Researcher: The target is methylated-DNA--[protein]-cysteine S-methyltransferase from Candidatus Woesearchaeota, possibly a single domain of it: MRLDERVWAFVSKVPEGKVTTYGEIAKALGTKAFRAIGGALSRNPTPIVVPCHRVVKSNGGIGGFFGKKRLISKKRELLEKEGIRFKERSDGLYVDDFKRMLFRF

The starting binder is a nanobody, numbered sequentially along its chain: QVQLQESGGGLVQAGGSLRLSCAASGSSVSKNIMTWYRQAPGKQREWVATMTTLGVVLYASSVEGRFTLSRDNAKNTVYLQMNSLKPEDTAVYYCNLFKGGRHYWGQGTQVTVSS

Computed backbone of the complex, before any changes:
Amino acid sequence: MRLDERVWAFVSKVPEGKVTTYGEIAKALGTKAFRAIGGALSRNPTPIVVPCHRVVKSNGGIGGFFGKKRLISKKRELLEKEGIRFKERSDGLYVDDFKRMLFRF
Amino acid sequence: QVQLQESGGGLVQAGGSLRLSCAASGSSVSKNIMTWYRQAPGKQREWVATMTTLGVVLYASSVEGRFTLSRDNAKNTVYLQMNSLKPEDTAVYYCNLFKGGRHYWGQGTQVTVSS
Repeated sequence: MRLDERVWAFVSKVPEGKVTTYGEIAKALGTKAFRAIGGALSRNPTPIVVPCHRVVKSNGGIGGFFGKKRLISKKRELLEKEGIRFKERSDGLYVDDFKRMLFRF
Repeated sequence: QVQLQESGGGLVQAGGSLRLSCAASGSSVSKNIMTWYRQAPGKQREWVATMTTLGVVLYASSVEGRFTLSRDNAKNTVYLQMNSLKPEDTAVYYCNLFKGGRHYWGQGTQVTVSS
């Protein structure tokens, strides 16, 4: 199975109301190819069904969405409607109660 | 059984508009993820737009700002308003309902945009 499909399969396991990280996906795949994982998420052919919006940064920062800054507000909206709360810091948005909200594979 | 019927396709000149409809039966558009895809001859099917069960809409970058996905729950129908059409929008457009891990497809409606 190609890398992109493996990434999408793991991401599909992340339930509504939880988030995961590039690091957790990398760990599940047995790789450190974080850029390749980010690329796979940007190429997701079925957004929402494969919930790439649930992938955040390892520090709980919201991160990007399809490589476009303007879509970060859409990512926030999707996650907030799923029950994720954010706290604002000077450098961006971070998942509130991140340890509890983190889904591990 | 879930059935989807697309309509509203046709021939239009570049810069024109069309409104596609997808009427669903056997399941509610408001309770399921609704997606439009398109497929041009010899190409892979391409994601166009998705409405979540919570009404949030996400668009492919190639159509954002030009296409609007909406729904009418009373008619159990989703709509794709397509403005500023380009020849590269020429494709068969498919409505999709995702329920219980399964995809349900309509038969498609042809959109042809002439230059």

Modeller: Every structure and binding outcome here is a computed prediction, and nothing comes from measurement.

Researcher: What does the binder mutation I33M, in CDR1, do?

Modeller: The modelled interface deteriorates sharply. I33 rests against the target's I48 and V49, two hydrophobic loop residues, whereas the mutant cannot be placed on the target with confidence. Methionine is also hydrophobic, but longer and more flexible, so the patch may depend on isoleucine's compact, branched shape. The starting design remains the running best.

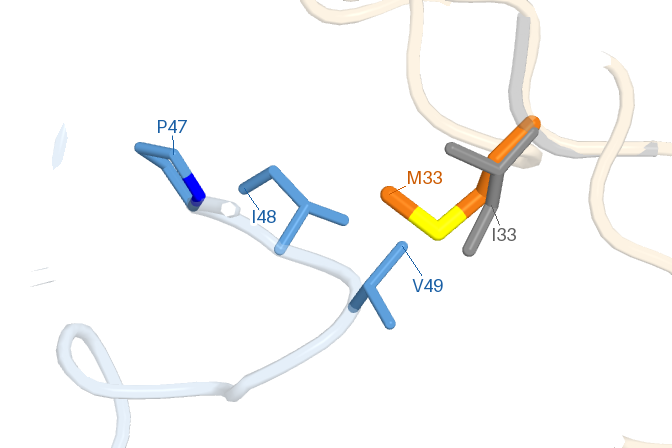
I33M is overlaid on the earlier pose beside target P47, I48 and V49, with the old side chain gray, the new one orange and target residues blue. The close-ups each come from a single predicted structure, whose polar contacts are dashed; only those that persist from model to model count as bonds in the text.

Researcher: What about L58R in CDR2?

Modeller: It is a much poorer predicted binder. L58 touches the ring of target F65, and with arginine no reliable binding arrangement emerges. A long, charged side chain probably suits this nonpolar contact badly, particularly with target lysines such as K74 nearby.

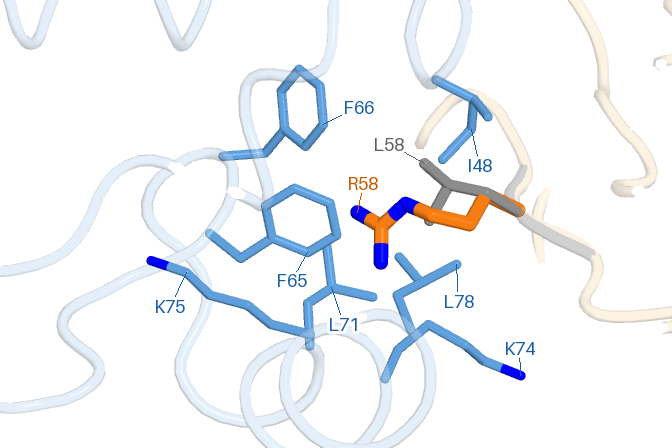
L58R is superimposed on the earlier pose near target F65, F66, L71 and K74.

Researcher: How does F98Y, in CDR3, compare with the start?

Modeller: Predicted binding is essentially unchanged. Phenylalanine and tyrosine both lean against target V49. The ring is preserved and the added hydroxyl finds no evident partner on the target, so the running best keeps F98.

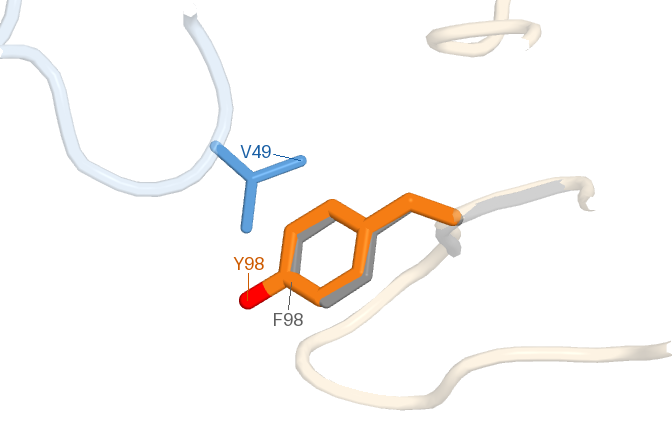
F98Y is shown next to target V49.

Researcher: And T50Y in CDR2?

Modeller: The predicted effect is strongly negative. The binder's small T50 sits against target I48, and with tyrosine the pose becomes uncertain. A plausible reading is that the ring needs more room than this spot offers.

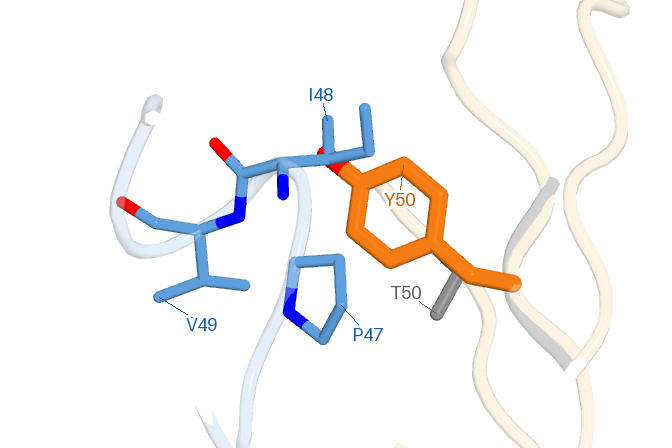
T50Y is overlaid on the earlier pose with target P47, I48 and V49.

Researcher: What happens with T50F?

Modeller: Predicted binding is greatly reduced here too, with no dependable pose to replace the one in which threonine meets target I48. Phenylalanine lacks tyrosine's hydroxyl, so the bulk the two share is the likelier problem.

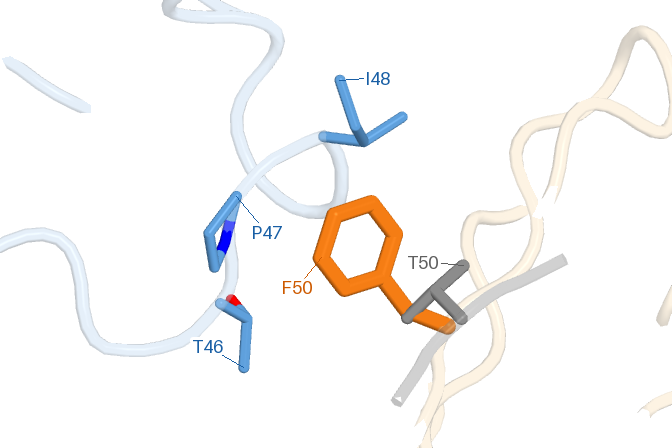
T50F appears with target T46, P47 and I48.

Researcher: What does T52I do, two residues further along CDR2?

Modeller: The modelled interface deteriorates badly. T52 also touches target I48, but the isoleucine mutant has no trustworthy placement. Isoleucine keeps the branching while adding size and removing the hydroxyl, and either change could matter. Having a hydrophobic neighbour does not guarantee that a more hydrophobic residue will fit.

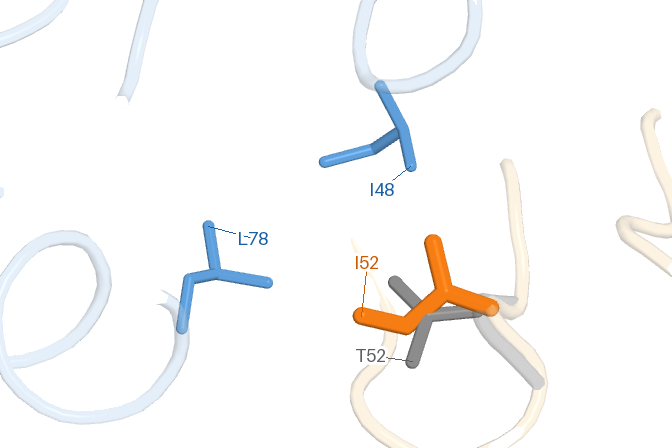
T52I is laid over the earlier pose near target I48 and L78.

Researcher: How does V56K fare, also in CDR2?

Modeller: This mutant is a poorer predicted binder. V56 nestles against E77, L78 and K81 on a target helix, and with lysine the docking is uncertain. Lysine could in principle pair with E77, but it also brings a positive charge toward K81 and replaces a compact hydrophobic partner for L78. Those costs may outweigh any attraction.

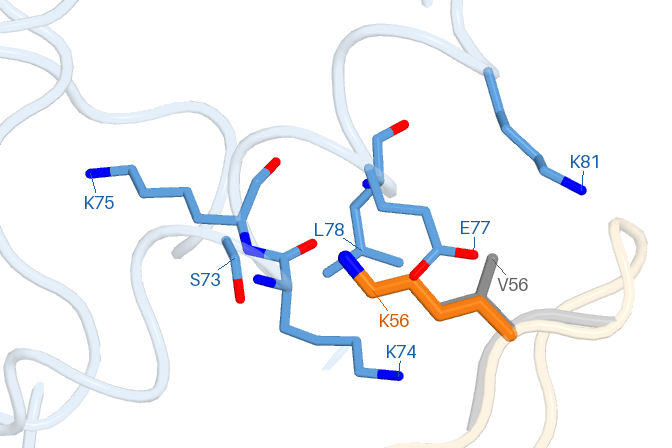
V56K is superimposed on the earlier pose beside target K74, E77, L78 and K81.

Researcher: Back in CDR3, what about F98V?

Modeller: The predicted effect is negative. The phenylalanine ring reaches target V49, while the valine mutant yields no convincing complex. Valine may be too small to cover the same surface.

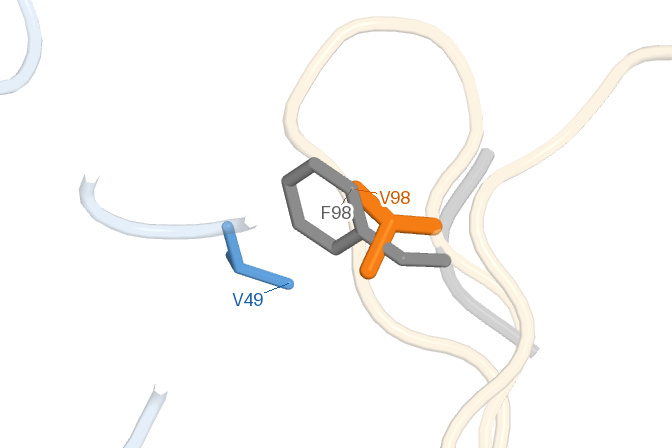
F98V is drawn with target V49.

Researcher: And F98L?

Modeller: Predicted binding is severely reduced, again without a credible pose. Leucine is larger than valine yet does worse, so size alone does not explain the results. With tyrosine tolerated, the inference is that a flat aromatic ring matters beside target V49. The start is still the running best.

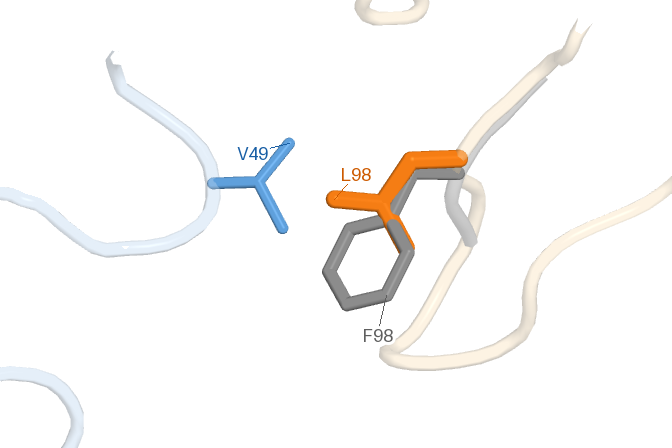
F98L is shown alongside target V49.

Researcher: What comes of L54S in CDR2?

Modeller: The modelled interface improves. Leucine lies against target K81, and so does serine, so the contacts do not explain the gain. A polar residue may simply be more comfortable than leucine beside this charged part of the surface. S54 is carried forward into the running best.

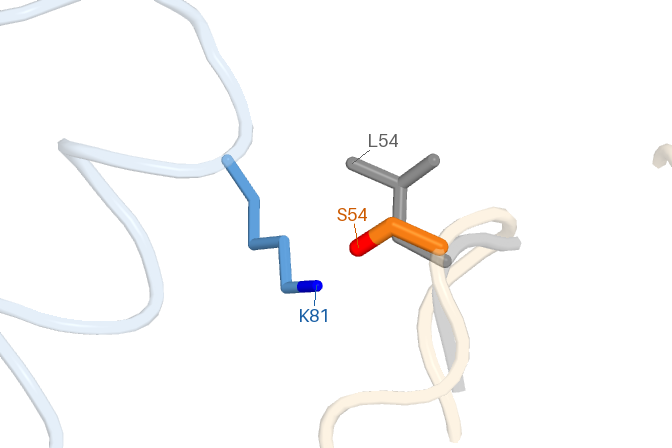
L54S is pictured next to target K81.

Researcher: From that design, what does S54H do?

Modeller: It is a much better predicted binder. Where serine only touches target K81, histidine keeps that contact, hydrogen-bonds to the K81 backbone, and reaches target E16 in a loop, both resting against it and hydrogen-bonding to it. The imidazole ring offers more reach than serine along with nitrogens that can form hydrogen bonds, which probably lets it link the helix and the loop. The running best now carries H54.

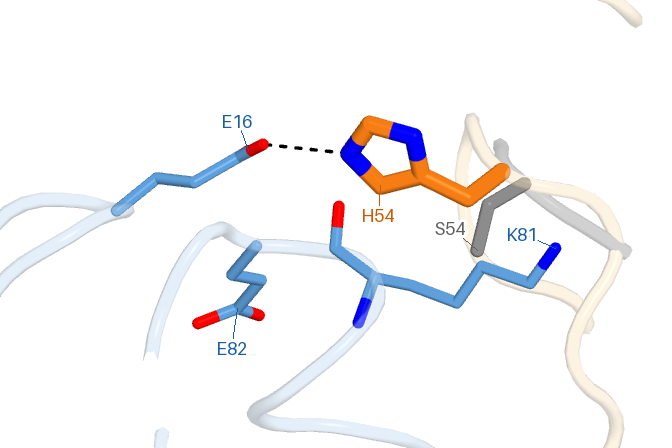
S54H is shown among target E16, K81 and E82.

Researcher: With H54 in place, what about T50V?

Modeller: Predicted binding is improved. Valine meets target I48 as threonine does, and new contacts appear elsewhere: the binder's framework W47 touches target P45, and its L58 touches target P47. Valine is nearly threonine's shape, with a methyl in place of the hydroxyl. It likely gives I48 a more hydrophobic partner without the bulk of the aromatic rings. V50 joins H54 in the running best.

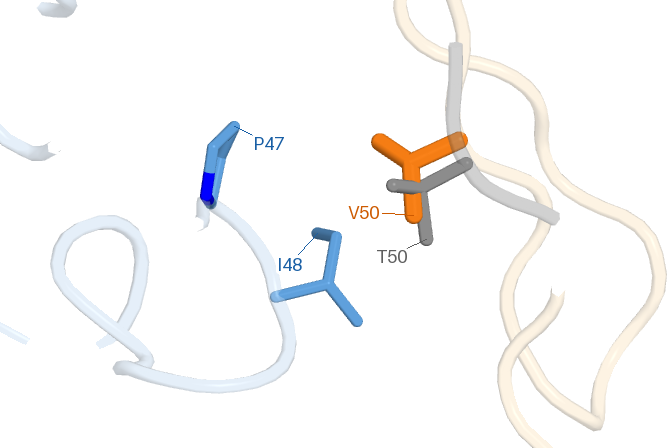
T50V is drawn beside target P47 and I48.

Researcher: How does F98Y behave on this background?

Modeller: The predicted effect is about neutral, as it is on the starting design. Either ring rests against target V49, which supports the idea that the ring matters and the hydroxyl adds little. F98 stays.

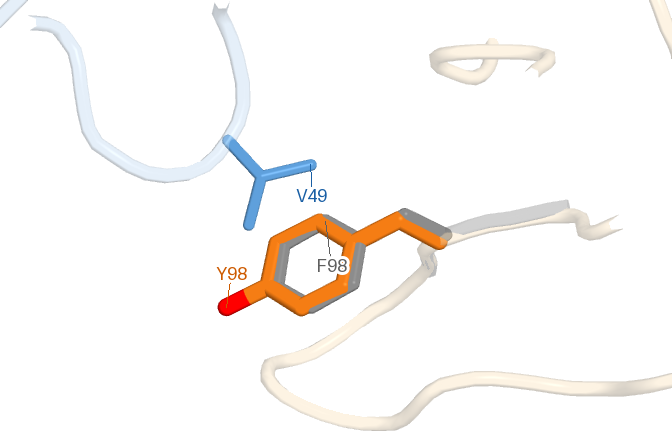
F98Y is pictured with target V49.

Researcher: What happens with V56W?

Modeller: The modelled interface deteriorates markedly. Tryptophan touches the same target residues as valine, E77, L78 and K81, but its neighbours lose out. The binder's H54 no longer lies snugly against target E16, and the backbone hydrogen bond from binder V57 to target K74 disappears. The large ring seems to push CDR2 out of position. Taken with the lysine result, this suggests that position 56 wants something compact, and valine is retained.

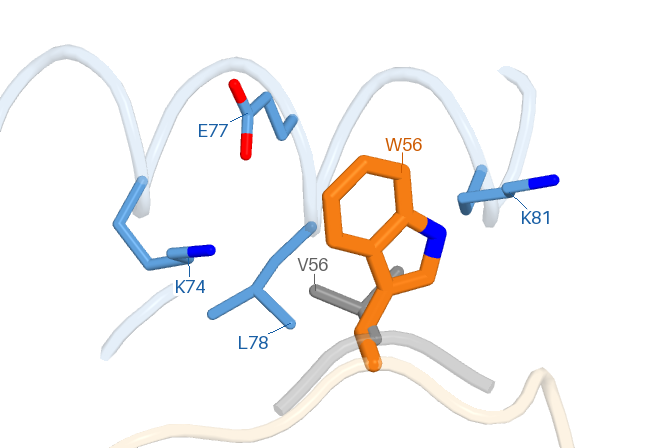
V56W is shown against target K74, E77, L78 and K81.

Researcher: And I33L in CDR1?

Modeller: Predicted binding is reduced. Leucine still meets target I48 and V49, and binder W47 gains a contact with target F66. However, the binder's framework Y37 loses target T46, and H54 loses its close packing with target E16. Moving the branch point along the side chain may shift how the whole nanobody sits. As with methionine, hydrophobicity does not appear to make up for shape, so I33 stays.

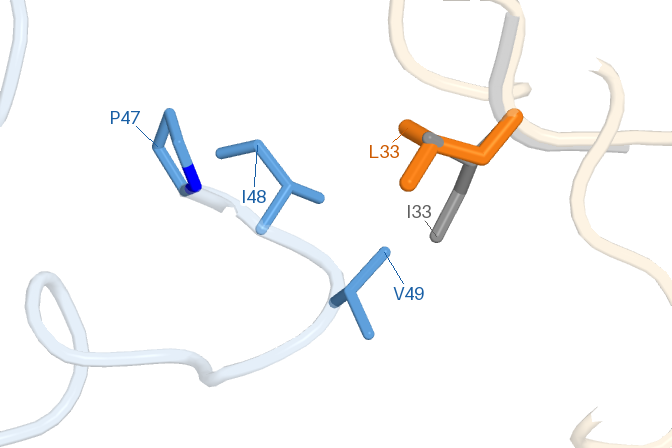
I33L appears beside target P47, I48 and V49.

Researcher: What is the effect of H54E?

Modeller: The mutant is a poorer predicted binder than the running best. Glutamate still touches target K81, and binder W47 picks up target F66, but histidine's hydrogen bond and packing with target E16 give way to two negative charges close together. That loss and the repulsion probably outweigh any attraction to K81. Polarity alone seems insufficient here, and H54 is kept.

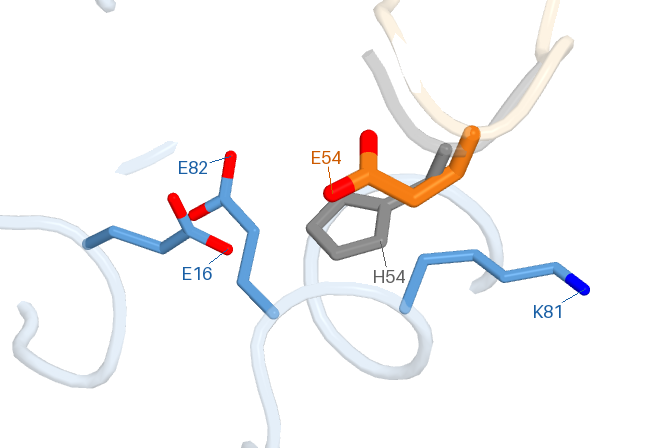
H54E is drawn among target E16, K81 and E82.

Researcher: What about V57I in CDR2?

Modeller: Predicted binding is effectively the same. Both residues hydrogen-bond to target K74 through their own backbone, so a modest change of side chain would be expected to matter little. The running best keeps V57.

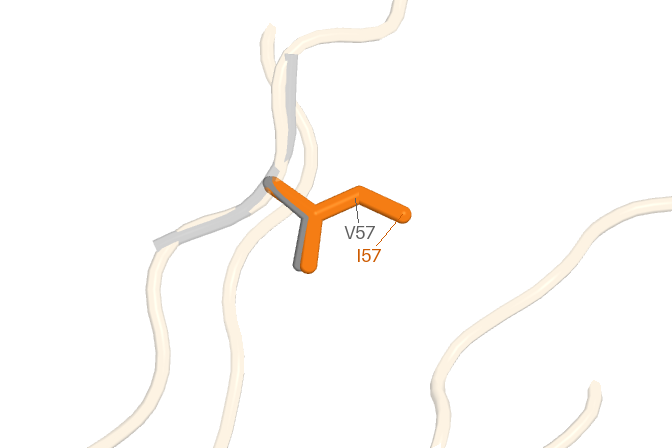
V57I is shown with no target residue close enough to be drawn.

Researcher: Which design is best overall?

Modeller: The one carrying T50V and L54H, the latter reached by way of serine. It is a far better predicted binder than the start, and its interface is modelled with confidence. Its sequence is: QVQLQESGGGLVQAGGSLRLSCAASGSSVSKNIMTWYRQAPGKQREWVAVMTTHGVVLYASSVEGRFTLSRDNAKNTVYLQMNSLKPEDTAVYYCNLFKGGRHYWGQGTQVTVSS

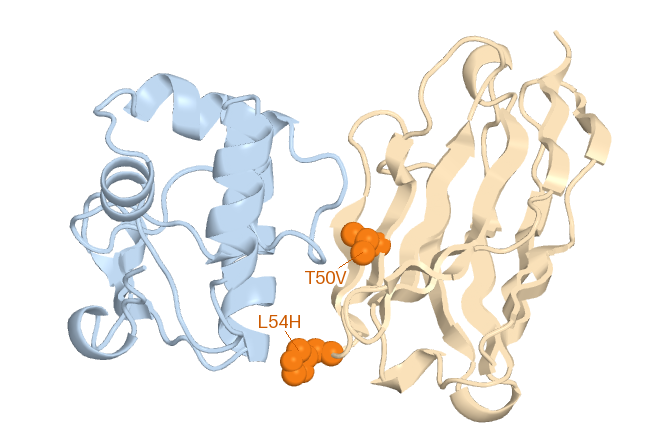
The whole final complex is shown with the target pale blue, the binder pale orange and the side chains that differ from the start, V50 and H54, as orange spheres.

Researcher: So what does this target want from a binder?

Modeller: The predictions favor a close, largely hydrophobic fit around the target loop from P45 to V49. Target I48 is met by binder I33, V50 and T52, and target V49 by I33, F98 and H103. The preferred side chains are isoleucine at 33, a small hydrophobic one such as valine at 50, threonine over isoleucine at 52, and an aromatic ring, phenylalanine or tyrosine, at 98. Binder L58 adds nonpolar contact with target P47 and F65.

Along the target helix from K74 to K81, the predictions favor a compact valine at binder position 56, an intact backbone hydrogen bond from position 57, and histidine at 54 to reach across to target E16. The binder's framework contributes too, with Y37 on target T46, W47 on target P45 and P47, and a salt bridge from E64 to target R70. Those residues and H103 are never mutated, so their preferences are untested.

The changes to avoid, on these predictions, are bulky rings at 50 or 56, long positive side chains at 56 or 58, a negative charge at 54, methionine or leucine at 33, and loss of the ring at 98.